Designing a nanobody against a Sphingomonas response regulator

A surface rich in carboxylates is awkward to bind, because covering them costs them their water. The site on this response regulator, from an unclassified Sphingomonas, posed that problem: acidic side chains lay among aromatic and aliphatic ones across helices, strands and loops. All structures and effects on binding described here were computed, not measured, and may be mistaken.

The target sequence was: MNAIFPEGALNGCRTLIVEDEYFIAVLLERSLQDQGANIVASLGRLSDALEFARSDGFSADAALVDVNLDGEMSFALIDQLISRSVPVILLSGYDKHLLPTRFAALPQLQKPASMPQVIAAVRDAASVSSNRSE

The starting nanobody was: QVQLQESGGGLVQAGGSLRLSCAASGTTVSKLVNGWYRQAPGKEREFVAAILINGFTLYADSVKGRFTISRDNAKNTVYLQMNSLKPEDTAVYYCAVNEGPSTMPGAFEYWGQGTQVTVSS

Computed backbone of the complex, before any changes:
């Protein structure tokens, strides 16, 4: 029996998804939307994600970013998101040792991550974005 | 039932312009990710342009600055304005829609039948 999350745990959270595998992306979208998140975009190609994140109209409360997008490392995108003050949660596989040290403090979820873990990580990241003081 | 009807293809000389239309029924284009793809003879189908649910537009590098995707919500129609056409733009052009937010090719659930664009040198 799966754990039941309260409806609206991510209510109104504007979330960017960057994931190149179709079925994973759909699962993330659906799971986050079921919790009330507003998916601002779900992009599979690094070049598209960079262009979107550089646009003047871009805004998000959290970004869920695959470290390895079909063989392309998403480091430039992660840098861009940080420069826009968007909290980033990394999805990583067995290639996590390739992650530059400047990203070591970012939340990471090792694939395959459970949807409760993803929801919790996005919720925590959005809390930092809106109101948390450090 | 979602249906997509492309129109506006044809034969045009290099440097010319065409506007492709994709009229949708059974769905509302403003709530979808809308895309254009093309397939040249002997090549794989390739991305051309997309317009996201929030209206943000994406383009393949090969068409950027020459092609414009747009949406007319009142007519429930998506357009591809193609300017400064080149012989390498010759292909069958397909419109596609996705009910979810993804722009990945596998996420597009509904496709049109395609319209031929031929650019003569």
């Amino acid at each position: 029996m799966n754990a039941i999350f309260p409806e609206g745990a991510l209510n109104g959270c504007r979330t960017l998804i960057v994931e190149d595998e179709y079925f994973i992306a759909v699962l993330l979208e659906r799971s986050l939307q079921d919790q009330g998140a507003n998916i601002v975009a779900s992009l599979g190609r690094l070049s598209d994600a960079l262009e979107f994140a550089r646009s003047d109209g871009f805004s998000a409360d959290a970004a869920l970013v695959d470290v390895n997008l079909d063989g392309e490392m998403s480091f430039a995108l992660i840098d861009q998101l940080i420069s826009r003050s968007v909290p980033v949660i990394l999805l990583s596989g067995y290639d996590k040792h390739l992650l530059p040290t400047r990203f070591a403090a970012l939340p990471q979820l090792q694939k395959p991550a459970s949807m409760p873990q993803v929801i919790a990580a996005v919720r925590d990241a959005a809390s930092v974005s809106s109101n948390r003081s450090e | 039932q979602v249906q997509l009807q492309e129109s506006g293809g044809g034969l045009v000389q290099a440097g010319g312009s065409l506007r492709l239309s994709c009229a949708a029924s059974g769905t509302t284009v403003s709530k979808l990710v809308n895309g254009w793809y093309r397939q040249a003879p002997g090549k794989e189908r390739e991305f051309v342009a997309a317009i996201l649910i929030n209206g943000f537009t994406l383009y393949a590098d090969s068409v950027k600055g020459r092609f414009t995707i747009s949406r007319d919500n009142a007519k429930n129609t998506v357009y591809l304005q193609m300017n400064s056409l080149k012989p390498e733009d010759t292909a069958v052009y397909y419109c596609a829609v996705n009910e979810g937010p993804s722009t990945m090719p596998g996420a597009f659930e509904y496709w049109g039948q395609g319209t031929q664009v031929t650019v003569s040198s």

Numbering runs sequentially along each chain, with no antibody scheme. From the binder's CDR2, Leu52, Phe56 and Leu58 met the target between Asp48 and Ser55. From CDR3, Pro101 and Thr103 lay around target Ser42, and Met104 and Ala107 around target Tyr22. In the framework, Phe47 rested on target Arg45, and Lys64 formed a salt bridge with target Glu51. Each trial mutated the working design, the best nanobody so far, and was compared with it.

The first trial, L52K, changed the CDR2 leucine lying against target Phe52. The variant was a poorer predicted binder and could not be placed reliably on the target. A charged amine probably suited that aromatic neighbour less well than a hydrocarbon did.

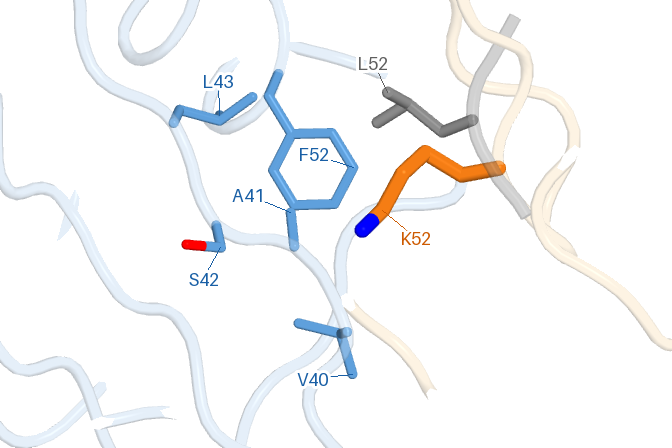
L52K is shown near target Leu43 and Phe52, with the old side chain gray, the new one orange and target residues blue. Only one of the repeated predictions is pictured each time, with dashes for its possible hydrogen bonds; the text goes by what most predictions agree on, which may be fewer bonds.

S102R/T103E altered CDR3, where Ser102 grazed target Glu29 and Ser42, and Thr103 made a backbone-to-backbone hydrogen bond with that serine. Predicted binding was weaker, with no dependable pose. The new charges may have disturbed the close approach of the backbones, though neither mutation was isolated.

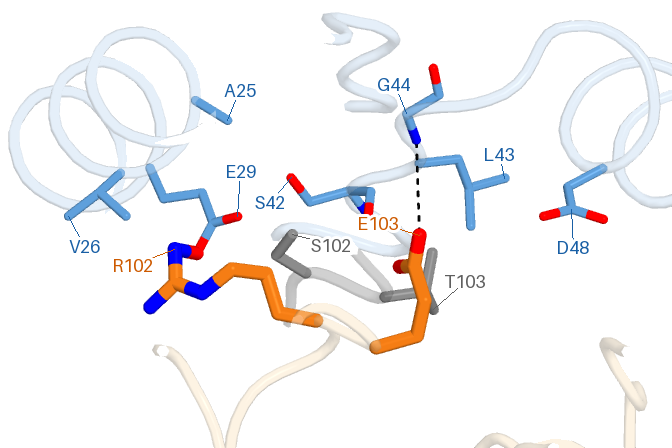
S102R/T103E is shown with target Glu29, Ser42 and Leu43.

G106T gave a side chain to a CDR3 glycine that only brushed target Tyr22. This was a predicted loss, and the binding geometry became uncertain. Threonine branches close to the backbone and may have restricted the loop's shape.

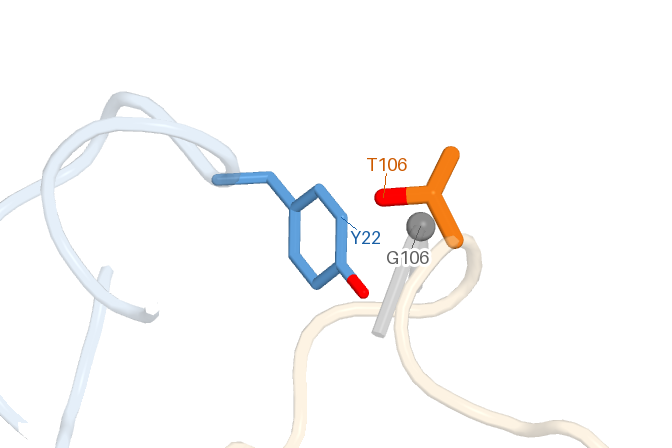
G106T appears beside target Tyr22.

L32K replaced a CDR1 leucine that had no persistent contact with the target. The variant was a better predicted binder and became the working design. Lys32 made no steady contact either, and packing was lost between binder Phe47, Met104 and Ala107 and target Arg45, Gly44 and Tyr22, respectively. The contacts did not explain the gain, although longer-range attraction to the acidic site was a possibility.

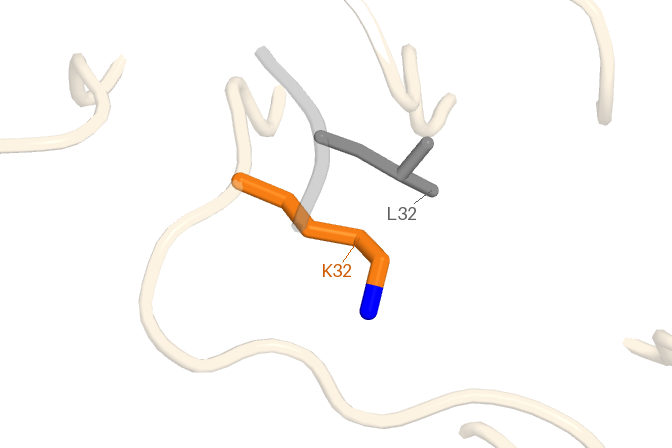
L32K is shown with no target residue close enough to draw.

A107W put an indole in CDR3, where alanine now just skimmed target Tyr22. It was predicted to destabilize the complex greatly. No reliable pose emerged, perhaps because the loop had no room for so large a ring.

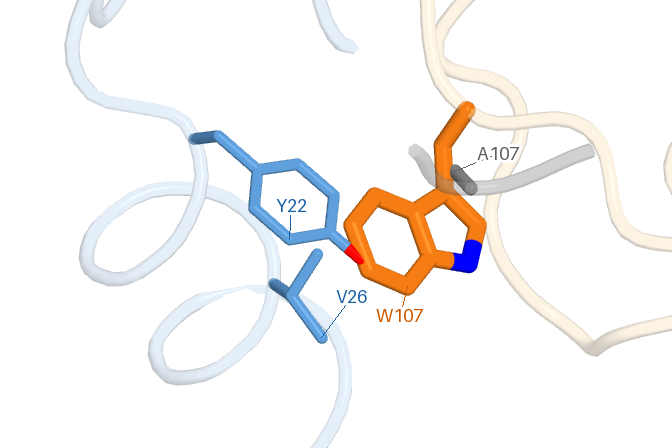
A107W is laid onto the earlier design's pose, beside target Tyr22 and Val26.

T103K changed a CDR3 threonine that by now lay only lightly against target Ser42 and Leu43. Predicted binding was far weaker, and the nanobody's placement was uncertain. Together with the earlier glutamate variant, this suggested that long, charged side chains fitted poorly here.

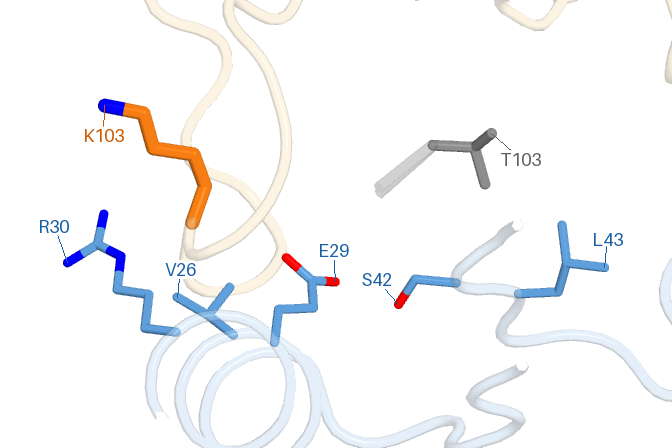
T103K is overlaid on the earlier design's pose, near target Glu29, Ser42 and Leu43.

M104F/G106E changed two CDR3 residues at target Tyr22: Met104 lay against it, and the Gly106 backbone hydrogen-bonded to it. The pair brought a large predicted gain and was carried forward alongside L32K. Phe104 spread across target Asp20, Glu21, Tyr22, Ala25 and Gly44, while Glu106 packed against Tyr22 in place of the hydrogen bond. A rigid ring plausibly filled this patch better than flexible methionine, but the credit could not be divided between the mutations.

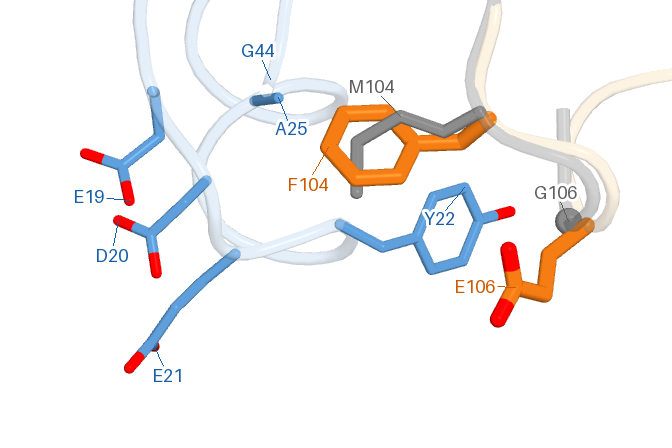
M104F/G106E is shown with target Asp20, Glu21, Tyr22, Ala25 and Gly44.

L58F enlarged the CDR2 leucine resting on target Asp48. The variant was predicted to bind much more weakly. Phe58 reached target Leu43 and Phe52 as well as Asp48, so wider contact did not mean a better fit. The ring may have crowded its neighbours or shielded the carboxylate from water.

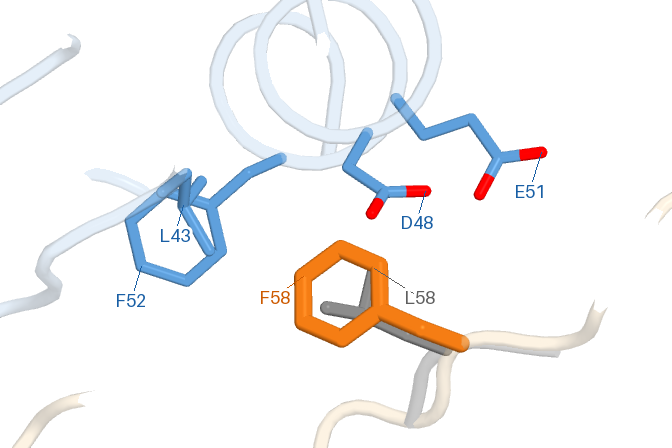
L58F appears among target Leu43, Asp48, Glu51 and Phe52.

L58F/S102T combined that same replacement over target Asp48 with a mutation of the CDR3 serine grazing target Glu29 and Ser42. Again there was a large predicted loss. Phe58 made the same contacts as before and Thr102 settled against target Glu29, while binder Phe104 lost target Glu21. L58F was probably the main burden, given its effect alone.

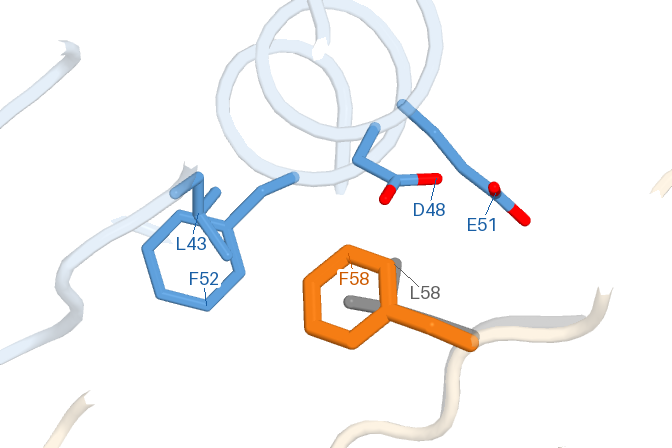
L58F, from the double mutant, is shown with target Leu43, Asp48 and Phe52.

L58G removed the side chain over target Asp48 altogether. This made a far poorer predicted binder, without a well-defined pose. Lost packing and a looser backbone could both have contributed.

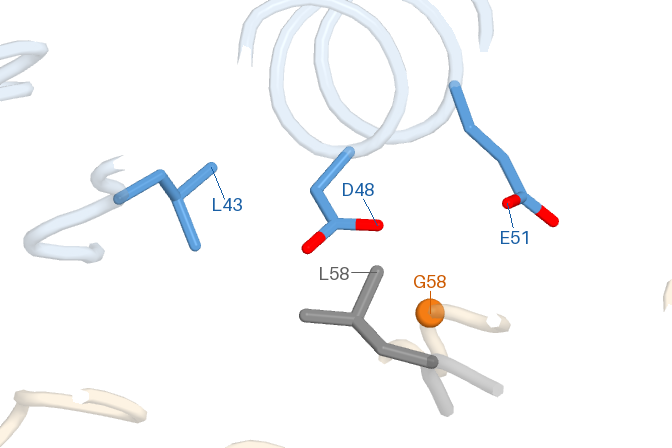
L58G is shown near target Leu43, Asp48 and Glu51.

In CDR3, P101T/E106L replaced the proline lying against target Glu29, Ile39 and Ser42, and the glutamate on target Tyr22. The pair was predicted to destabilize the complex substantially. Thr101 hydrogen-bonded to target Glu29 through backbone and side chain and touched Ile39 and Ala41, while Leu106 met target Tyr22 with packing and a backbone hydrogen bond. Binder Phe104, however, lost target Glu21 and Ala25. Either mutation may have shifted the loop at a cost the new bonds could not repay.

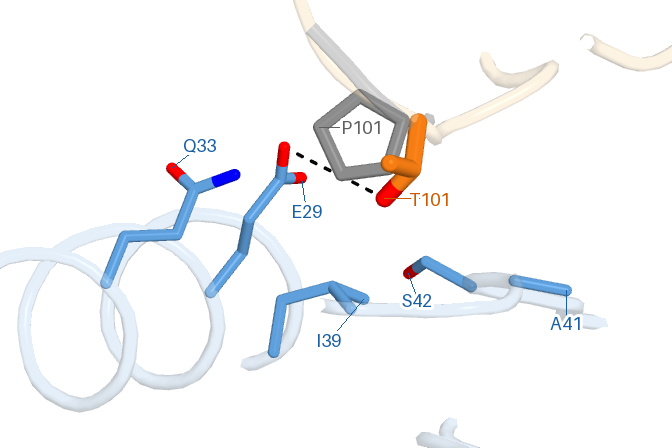
P101T is shown with target Glu29, Ile39, Ala41 and Ser42.

L52V shortened the CDR2 leucine, which now contacted both Leu43 and Phe52 of the target. Predicted binding was weaker. Valine scarcely reached either residue, suggesting that the position needed length as well as nonpolar character.

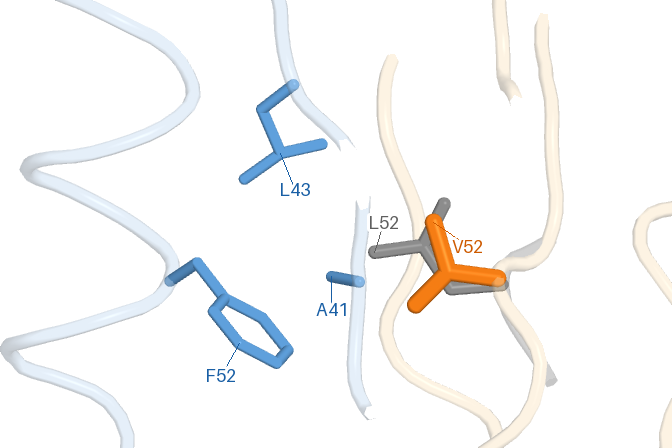
L52V appears beside target Ala41, Leu43 and Phe52.

E106D took one methylene from the CDR3 glutamate lying on target Tyr22. The result was a predicted loss. Asp106 still packed there and added a backbone hydrogen bond to the tyrosine, but binder Phe104 lost target Glu21. Since the charge was unchanged, side-chain length probably mattered, perhaps by influencing how the loop sat.

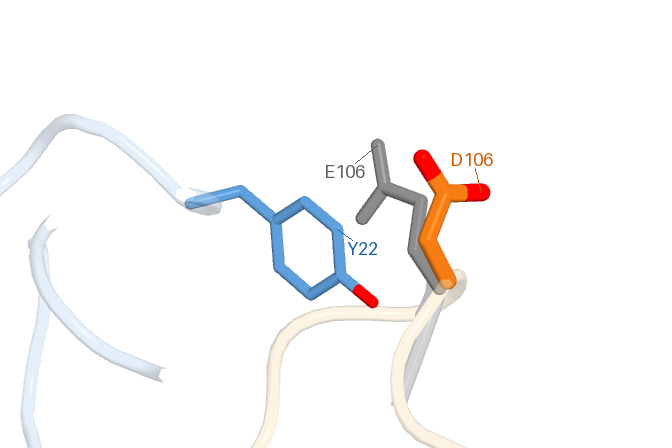
E106D is shown next to target Tyr22.

I53F placed a ring in CDR2, where isoleucine made glancing contact with target Ile39. Predicted binding was essentially unchanged, and the working design kept isoleucine. Phe53 only brushed target Ile39 and Val40, as might be expected at the rim of an interface.

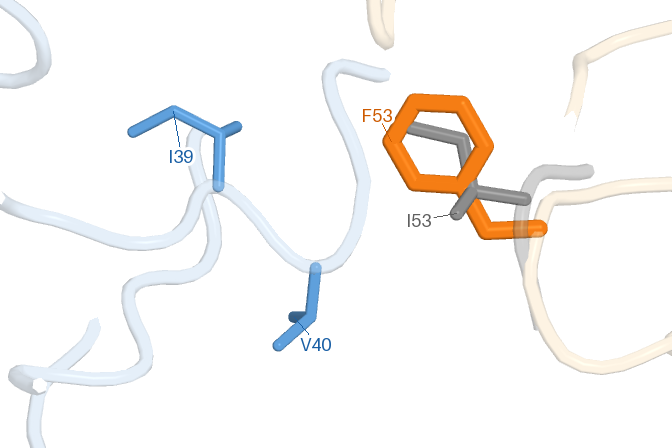
I53F is shown with target Ile39 and Val40.

F56Y added a hydroxyl to the CDR2 ring covering target Glu51, Phe52 and Ser55. The variant was predicted to bind more weakly. Tyr56 stayed against Phe52 and Ser55 but traded packing on Glu51 for a hydrogen bond to its backbone. That bond may not have covered the cost of taking the hydroxyl out of water.

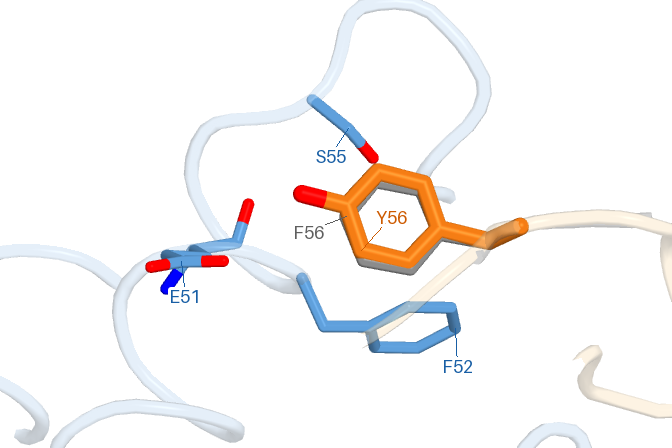
F56Y appears with target Glu51, Phe52 and Ser55.

T57P changed a CDR2 threonine that had no lasting contact with the target. It was predicted to stabilize the complex and joined the working design. Pro57 made no steady contact either, so the contacts offered no explanation. Proline restricts the backbone and may have steadied the flanking binder residues, Phe56 and Leu58.

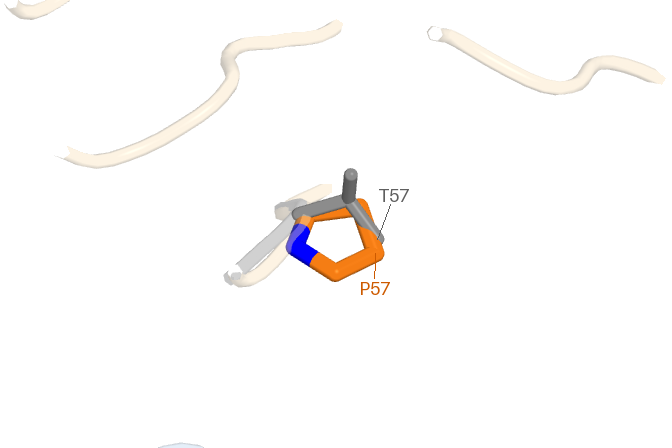
T57P is shown without target residues, none being near enough to draw.

L58D/A107I replaced the CDR2 leucine on target Asp48 and the CDR3 alanine skimming target Tyr22. Predicted binding was much weaker, and no pose could be trusted. Repulsion between the aspartates and crowding by isoleucine were both plausible, and the pair could not distinguish them.

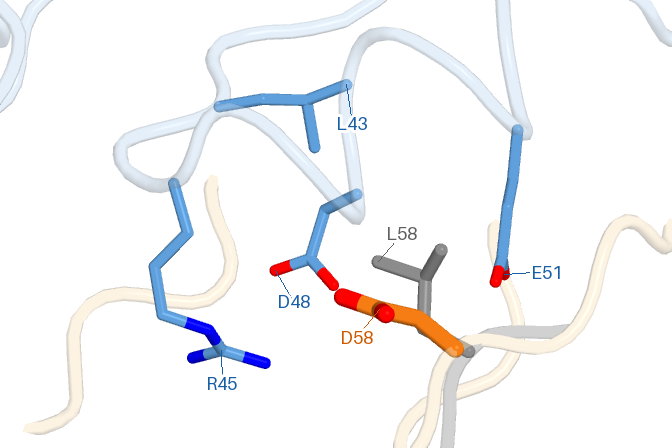
L58D is shown near target Arg45, Asp48 and Glu51.

The best design overall carried L32K/T57P/M104F/G106E. It was a far better predicted binder than the starting nanobody, and its interface was modelled with confidence.

Its sequence was: QVQLQESGGGLVQAGGSLRLSCAASGTTVSKKVNGWYRQAPGKEREFVAAILINGFPLYADSVKGRFTISRDNAKNTVYLQMNSLKPEDTAVYYCAVNEGPSTFPEAFEYWGQGTQVTVSS

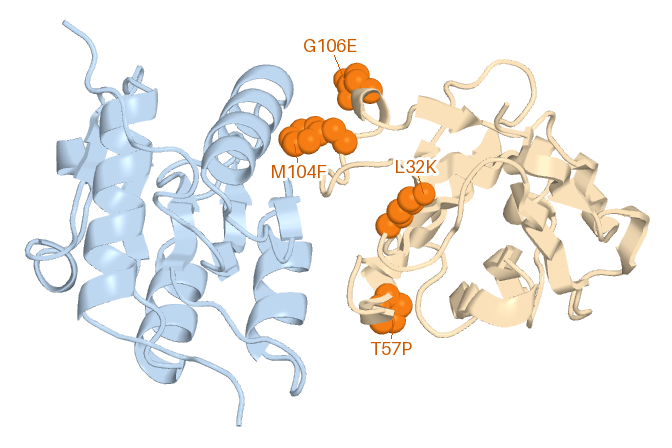
The final complex is shown with the target pale blue, the binder pale orange and side chains that differ from the start as orange spheres.

For this target, the predictions favored closely fitted, mostly nonpolar side chains, despite the acidic surface. In CDR2, that meant Leu52 long enough to reach target Leu43 and Phe52, the plain ring of Phe56 over target Glu51, Phe52 and Ser55, and a medium-sized aliphatic Leu58 on target Asp48. Framework Lys64 retained its salt bridge to target Glu51, though it was never varied. In CDR3, the favored arrangement had Pro101 against target Glu29, Ile39 and Ser42, with aromatic Phe104 and the long Glu106 together around target Tyr22. Away from direct contact, the predictions preferred Lys32 and Pro57 in the binder.

They disfavored charge or shortening at binder position 52, a hydroxyl on the ring at 56, every replacement tried at 58, long charged residues at 103, threonine or aspartate at 106, and bulk at 107, although some of that evidence came from paired mutations. Extra contacts or hydrogen bonds were not enough on their own to strengthen predicted binding.